Antibody Fv mutations at the interface with a DUF2218 protein

The starting design was an antibody Fv set against the helices and adjoining loops of a DUF2218 domain-containing protein from Gammaproteobacteria. Every structure described here, and every gain, loss or lack of change, was estimated by computation and not measured.

Target sequence, possibly one domain of the protein: MTLSATAHVVTATPARYINRLCKHFAHRVPVSHDEQQGRIEFDLGLGLLRAEGDGLTLAVESATPEGLERLKEIVGSHFVRVAWQEELDLEWSA

Starting design: VH: EVQLLESGGGLVQPGGSLRLSCAASGFTFRKYEMSWVRQAPGKGLEWVSVISTGKGKTYYADSVKGRFTISRDNSKNTLYLQMNSLRAEDTAVYYCTTDDENLDEDVFYYWGQGTLVTVSS VL: DIVMTQSPLSLPVTPGEPASISCRSSQSPSDYFFIWEIDWYLQKPGQSPQLLIYLISDRISGVPDRFSGSGSGTDFTLKISRVEAEDVGVYYCMQQETFPFTFGQGTKLEIK

Here is the predicted structure of the unmutated complex.
């Protein structure tokens, strides 16, 4: 059973953020991405990025509640840094 | 072809004011953040300020915060730097710069030729 | 503010020989996954700066592969495997991760 959470951000440049975030994580963990989606393979689970709708969907998956919370922090804090131009209040659901 | 052309530099006394302009062409101006970077004569580069797209989030180097104001007019494809309370240490060539659409990074890819500001009594 | 410290500040090099420029950040990364976003610029005599390398090691299109960037933690390096006459100028590293963005002091590379 895999636990998951998502956050959606309105942006005109989802591909830009997929590329930036994935390139930053690629220094530490396996990553694959294109202009529409990204996959980041942490020891604790997955980070997933998808350009959809009016912006970008961030998702994290983990086998444990503790892993899920940690991935929200890791992915969320790094996204906020690269997305300094956006007016953000990143909210995770589930 | 992307072009950035700074203007408005000149000689000004300490405490004075000056407004720099950067005329941009060859790209969709409103989609890119714009920065000012300066270089005092014989010295290194110093980032001054950045303005985001859209609503204009701004950030400044500590050395200019409170004295300089960055702004943009997307209808005129023009970036501005209003410089108030000028000091001798503000003497520099001022460059405007922006990123490239293909890099998807906040880098200083395109640079103008610069405009010289001299603050001297 | 993050201070970026370059060494050496002056680098005379014999043509055909390698060159190495160090750039060090004043603070360590805040967590394991965080890295300093380091860019390298060259300002040739009488010219505006030009971007060579971004995100530590990514070369701009058209930059010769004799230029390479590397590093982690607080220590970063630009290497030129075989210096040519057109490489003369002042090299700057820059961190573009935390406002205010900050440059190193510059390294002047000269042919001796």
């Amino acid at each position: 059973m895999t636990l998951s959470a998502t956050a959606h951000v309105v942006t005109a440049t989802p591909a830009r953020y997929i590329n930036r975030l994935c390139k930053h994580f690629a220094h530490r963990v396996p990553v694959s991405h294109d202009e529409q989606q990204g996959r980041i393979e942490f020891d604790l689970g997955l980070g997933l990025l998808r350009a959809e709708g009016d912006g970008l969907t961030l998702a994290v998956e983990s086998a444990t509640p503790e892993g899920l919370e940690r991935l929200k922090e890791i992915v969320g804090s790094h996204f906020v840094r690269v997305a300094w131009q956006e007016e953000l209040d990143l909210e995770w659901s589930a | 072809e992307v072009q950035l052309l700074e203007s408005g530099g000149g000689l000004v006394q300490p405490g004075g004011s000056l407004r720099l302009s950067c005329a941009a062409s060859g790209f969709t101006f409103r989609k890119y953040e714009m920065s000012w970077v300066r270089q005092a004569p014989g010295k290194g580069l110093e980032w001054v300020s950045v303005i985001s797209t859209g609503k204009g989030k701004t950030y400044y180097a500590d050395s200019v915060k409170g004295r300089f104001t960055i702004s943009r007019d997307n209808s005129k494809n023009t970036l501005y730097l209003q410089m108030n309370s000028l000091r001798a240490e503000d003497t520099a060539v001022y460059y405007c710069t922006t990123d490239d659409e293909n890099l998807d990074e906040d880098v200083f890819y395109y640079w103008g030729q610069g405009t010289l500001v001299t603050v001297s009594s | 503010d993050i201070v970026m410290t370059q060494s050496p500040l002056s680098l005379p090099v014999t043509p055909g020989e390698p060159a190495s420029i160090s750039c060090r950040s004043s603070q360590s990364p805040s967590d394991y996954f965080f890295i300093w976003e380091i860019d390298w610029y060259l300002q040739k005599p009488g010219q505006s700066p030009q971007l060579l390398i971004y995100l530590i090691s990514d070369r701009i299109s058209g930059v010769p592969d004799r230029f390479s960037g590397s590093g982690s933690g607080t220590d970063f390096t630009l290497k030129i495997s075989r210096v040519e006459a057109e490489d003369v100028g002042v090299y700057y590293c820059m961190q573009q991760e935390t406002f205010p963005f900050t440059f190193g002091q510059g390294t002047k590379l000269e042919i001796k």

Numbering is sequential along each chain and follows no antibody scheme. Binder residues are marked heavy or light, and all others belong to the target.

Heavy E33, V50, S52 and Y59, together with light F99, surrounded target W84, while CDR-H2 hydrogen-bonded along the same target loop. The acidic CDR-H3 paired with target R16 and R20. In CDR-L1, light F33 lay against target F25, R28, F42 and I74, and light F34 against target H78 and R81.

1. Heavy K31→D / heavy K57→R / light I35→V ranked higher than the start and became the best design so far. Heavy R57 in CDR-H2 kept the lysine's hydrogen bond to the backbone of target W84, lost the one to E86, and reached E87 with a salt bridge. Heavy position 31 had no stable contact before or after, and light V35 rested on target H27 as isoleucine had. The new charge pair may have helped, even as CDR-H3 lost bridges to target R16 and R20, but no mutation was tested alone.

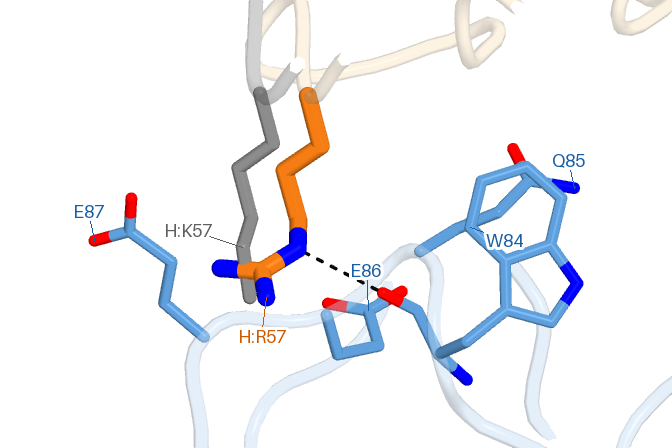
Heavy K57→R beside target W84, Q85, E86 and E87, with the old side chain gray, the new one orange and target residues blue. Here and below, any dashes link polar atoms that lie close in one sampled model; the text counts only contacts that most of the models share.

2. Heavy S52→Y greatly reduced predicted binding. Like the serine, this CDR-H2 tyrosine touched target W84 and Q85, and it added a hydrogen bond to W84. Although light F101 also reached that tryptophan, heavy E33 and V50 lost it, and heavy E33 lost its bond to target Q85. The larger ring probably crowded its neighbours out of a snug site.

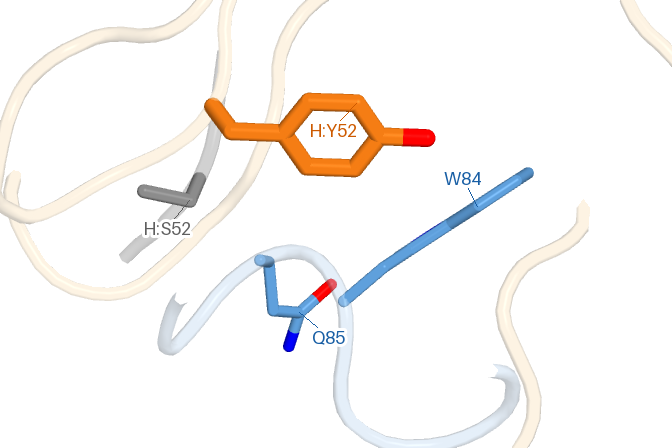
Heavy S52→Y with target W84 and Q85.

3. Heavy E105→D was predicted to be damaging. In the best design so far, this CDR-H3 glutamate formed a salt bridge with target K23, whereas aspartate only grazed R16 and R20. Aspartate carries the same charge on a side chain one carbon shorter, so reach appeared to matter.

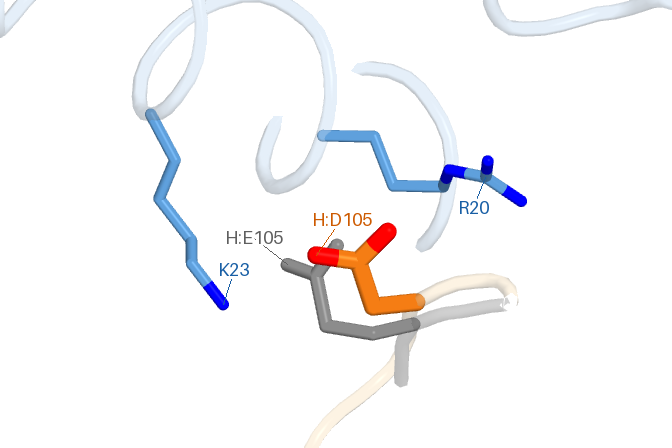
Heavy E105→D with target R20 and K23.

4. Heavy E105→R ranked lower than the best design so far. The bridge to target K23 again disappeared, leaving marginal contact with R16 and R20. Arginine had ample length, but its positive charge presumably suited this basic helix poorly.

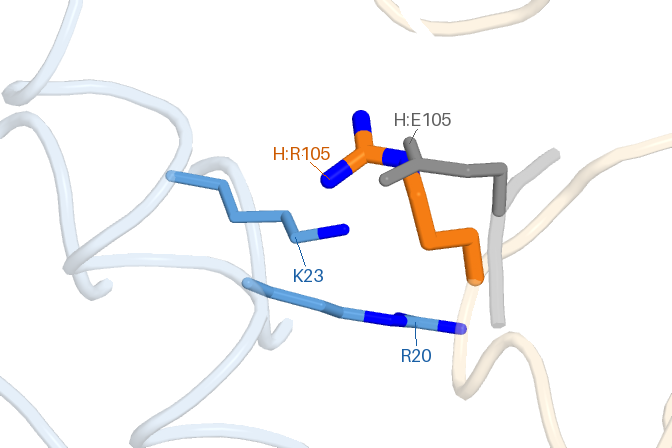
Heavy E105→R with target R20 and K23.

5. With light F33→Y, predicted binding was improved, and the mutation was carried forward. The CDR-L1 ring stayed against target F25, F42 and I74, gave up contact with R28 and a backbone hydrogen bond to H24, and gained packing with V29 and a hydrogen bond to D43. Tyrosine probably suited a hydrophobic patch with an acidic rim, its ring covering the patch while its hydroxyl met the carboxylate. Elsewhere, heavy D99 regained its bridge to target R16.

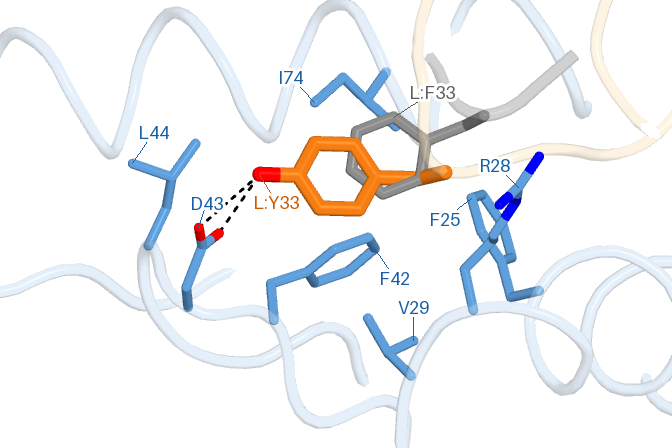
Light F33→Y among target F25, R28, V29, F42, D43, L44 and I74.

6. Heavy D99→S / light Y32→E / light F34→D reduced predicted binding. Serine removed a CDR-H3 salt bridge to target R16. Light E32 kept the backbone bond to target R28 but exchanged packing there for a bridge to R70. Light F34 had by now lain against target L21, H24, F25 and H78, of which aspartate retained only H78, while pairing with R81. The new charge pairs apparently did not repay the losses, though the cost could not be assigned to any one mutation.

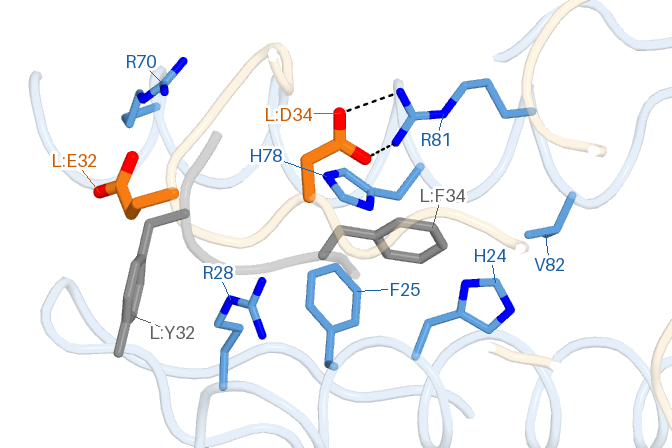
Light F34→D / light Y32→E with target H24, F25, R28, R70, H78 and R81.

7. The mutant heavy D106→V / light Y32→R / light F34→H ranked lower. Valine could make neither the salt bridge to target R20 nor the hydrogen bond to W84 that heavy D106 had supplied. Light R32 paired with target D43, and light H34 hydrogen-bonded to target H24 and H78 while losing L21. Removing an acid from beside the basic helix was a plausible cause, but it was not isolated.

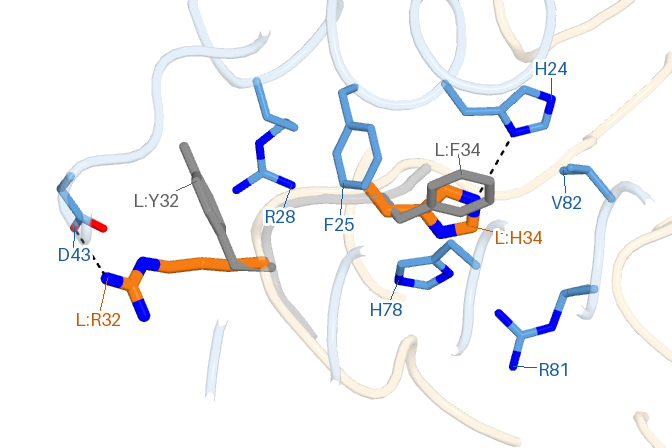
Light F34→H / light Y32→R with target H24, F25, R28, D43 and H78.

8. Light Y33→D / light L55→Y / light E97→S was predicted to be severely damaging. Light D33 abandoned the hydrophobic patch and the bond to target D43, barely reaching H78. In CDR-L2, light Y55 lost the leucine's contact with target K23, and in CDR-L3, light S97 held target R81 through a backbone hydrogen bond in place of a salt bridge. The whole Fv shifted, which would fit the loss of an aromatic anchor, although the other mutations may have contributed.

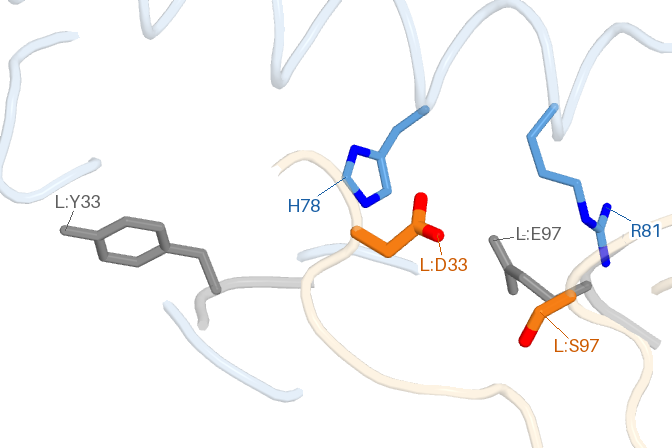
Light Y33→D / light E97→S near target H78 and R81, with the old binder laid onto the new pose.

9. Light Y32→E / light F34→Q / light Y54→W ranked far lower. Light E32 kept only the backbone bond to target R28, and light Q34 touched only target H78. Neighbouring light V35 lost its main-chain hydrogen bond with target H24. The framework tryptophan sat more firmly on target K23 than tyrosine had, but this seemed a poor exchange for a loosened CDR-L1.

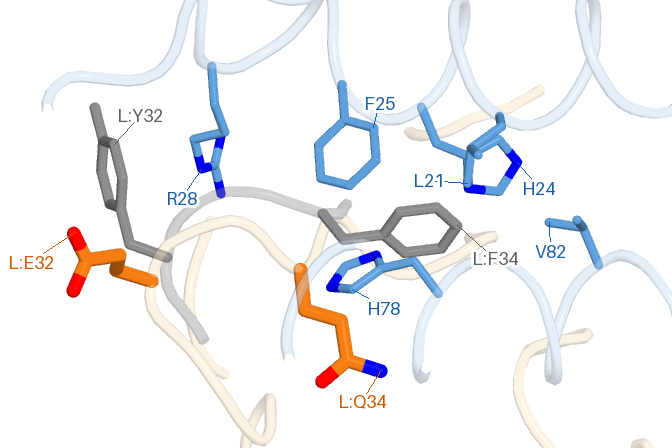
Light F34→Q / light Y32→E with target L21, H24, F25, R28 and H78.

10. Heavy E105→D, now made in the design carrying light Y33, sharply reduced predicted binding. Here the glutamate had lain along target R20 and hydrogen-bonded to H24, and aspartate again only brushed R16 and R20. Light F34 also lost its hold on target L21 and H24, suggesting that a shorter side chain in CDR-H3 could unsettle CDR-L1 on the same helix.

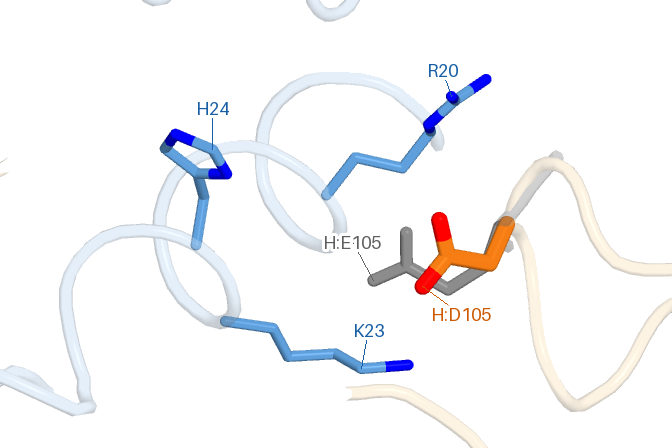
Heavy E105→D with target R20, K23 and H24.

11. Heavy S52→Y / heavy Y59→N / heavy L103→E was predicted to be highly damaging. Heavy N59 lost the tyrosine's packing against target W84, and heavy E103 lost the leucine's faint contact with target N19 and K23. Heavy Y52 still touched target W84 and Q85, but heavy E33 and V50 came away from the tryptophan. The same had happened in mutant 2, again pointing to crowding.

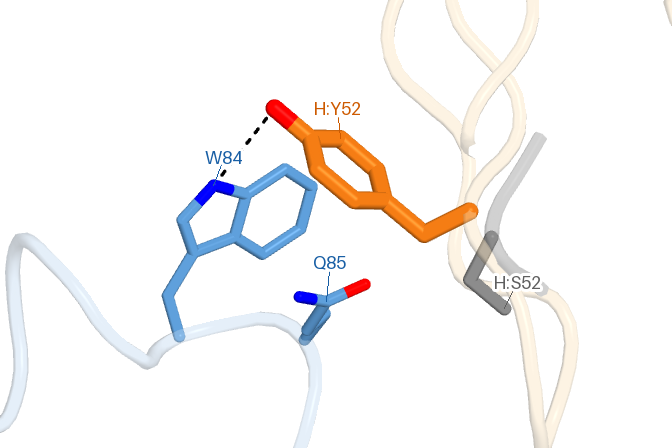
Heavy S52→Y beside target W84 and Q85.

12. Heavy Y32→H / light F34→D / light E97→Q left predicted binding about unchanged, and the mutations were not kept. Heavy position 32 in CDR-H1 made no lasting contact either way. Light D34 traded aromatic packing for a hydrogen bond to target H24 and a salt bridge to R81, while light Q97 still touched that arginine but no longer paired with its charge. One acid may have stood in for the other. In this combination, at least, the ring of light F34 was dispensable.

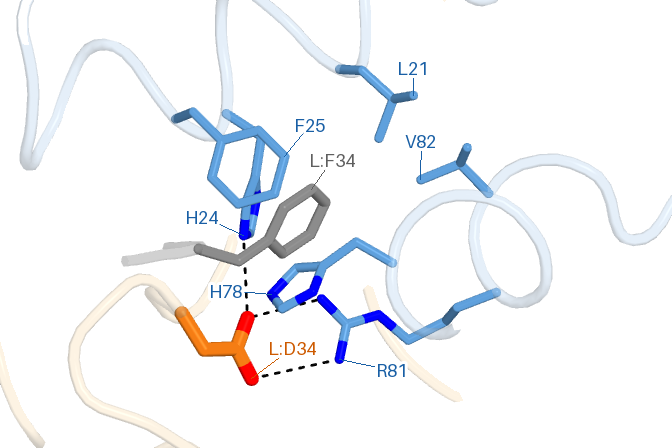
Light F34→D with target L21, H24, F25, H78 and R81.

13. Heavy G56→R ranked lower. The CDR-H2 glycine had made no stable contact, and arginine scarcely reached target E87. Farther away, heavy D104 lost packing with target N19 and light F34 with target L21, while heavy R57 and E105 gained contacts. These mixed changes did not clearly explain the result.

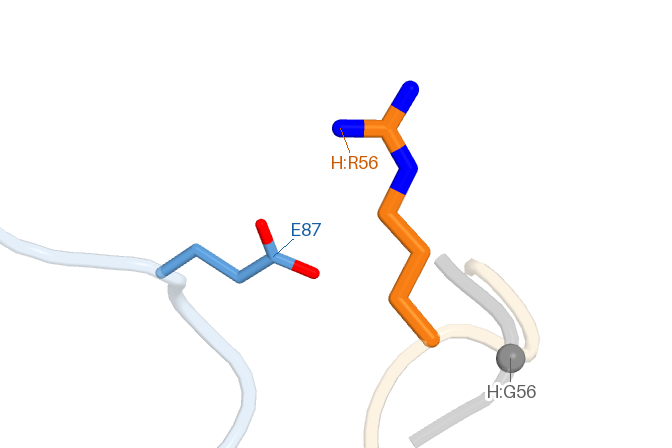
Heavy G56→R with target E87.

14. Heavy E33→A / heavy T53→W / heavy G56→R was predicted to be advantageous and became the best design so far. Heavy A33 in CDR-H1 still touched target W84 but gave up the hydrogen bond to Q85. Heavy W53 preserved the threonine's hydrogen bonding to target Q85 and added packing against it. This time heavy R56 formed a salt bridge with target E87. Since that arginine had ranked lower alone, its partners probably either supplied the gain or helped position it, perhaps with alanine making room for tryptophan.

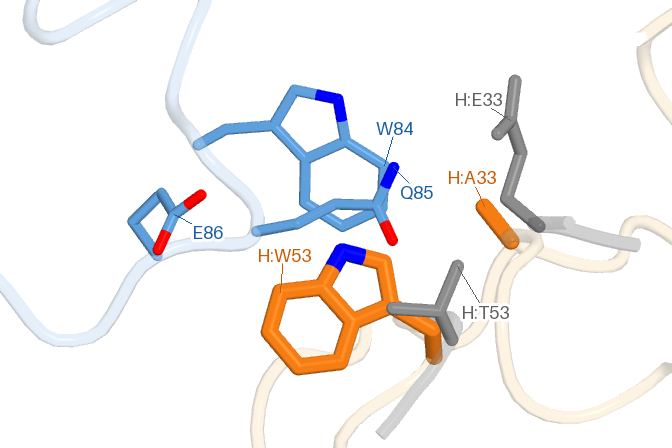
Heavy T53→W / heavy E33→A with target W84, Q85 and E86.

15. For heavy W53→Y / light F34→D / light V35→F, predicted binding was greatly reduced. Heavy Y53 stayed on target Q85 but exchanged a hydrogen bond there for one to E86. Light D34 barely met target H78 and, unlike in mutant 12, found no bridge to R81. Light F35 kept the valine's packing but lost its backbone bonding to target H24, and CDR-H3 lost bridges to target R16 and R20. With losses so widespread, no single cause could be named.

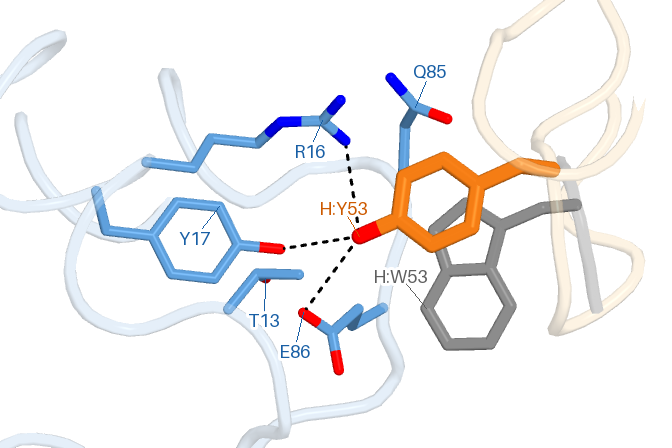
Heavy W53→Y with target T13, R16, Y17, Q85 and E86.

The best design overall was mutant 14, which ranked far higher than the start and had a confidently predicted interface. It carried heavy K31→D / E33→A / T53→W / G56→R / K57→R and light F33→Y / I35→V.

Final design: VH: EVQLLESGGGLVQPGGSLRLSCAASGFTFRDYAMSWVRQAPGKGLEWVSVISWGKRRTYYADSVKGRFTISRDNSKNTLYLQMNSLRAEDTAVYYCTTDDENLDEDVFYYWGQGTLVTVSS VL: DIVMTQSPLSLPVTPGEPASISCRSSQSPSDYYFVWEIDWYLQKPGQSPQLLIYLISDRISGVPDRFSGSGSGTDFTLKISRVEAEDVGVYYCMQQETFPFTFGQGTKLEIK

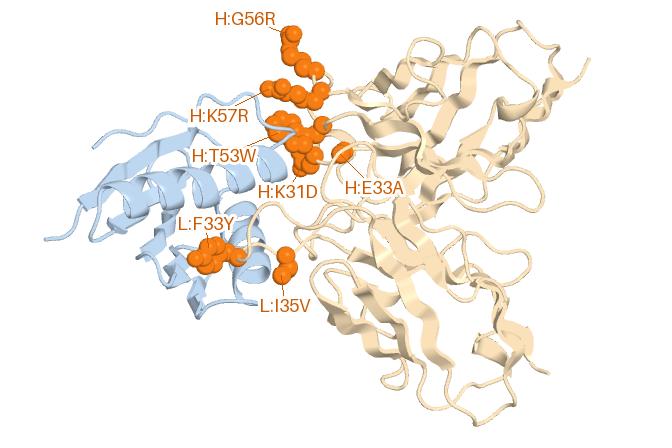
The final complex, with the target pale blue, the binder pale orange and side chains that differ from the start as orange spheres.

Overall, the predictions favored a binder that matched three regions of this target. On the hydrophobic patch around target F25, F42 and I74, they favored tyrosine at light 33, with its hydroxyl reaching target D43. Phenylalanine at light 34 and valine at light 35 held the adjacent helix around target H24. Most mutants that put a polar residue at light 34 ranked lower, although all carried other mutations and one was tolerated.

Along the basic helix bearing target R16, R20 and K23, the favored design presented acids at heavy 99, 104, 105 and 106. The evidence was clearest at heavy 105, where glutamate outranked both a shorter acid and a positive charge.

Around target W84, the predictions favored a small serine at heavy 52, flanked by heavy V50, heavy Y59 and light F99. Farther along that loop, toward target Q85 and E87, they favored arginine at heavy 57 with its accompanying mutations, and alanine, tryptophan and arginine at heavy 33, 53 and 56 as a set. The changes to avoid, by these predictions, were a bulky ring at heavy 52, arginine at heavy 56 without its partners, and combinations that stripped acids from CDR-H3 or the ring from light 33.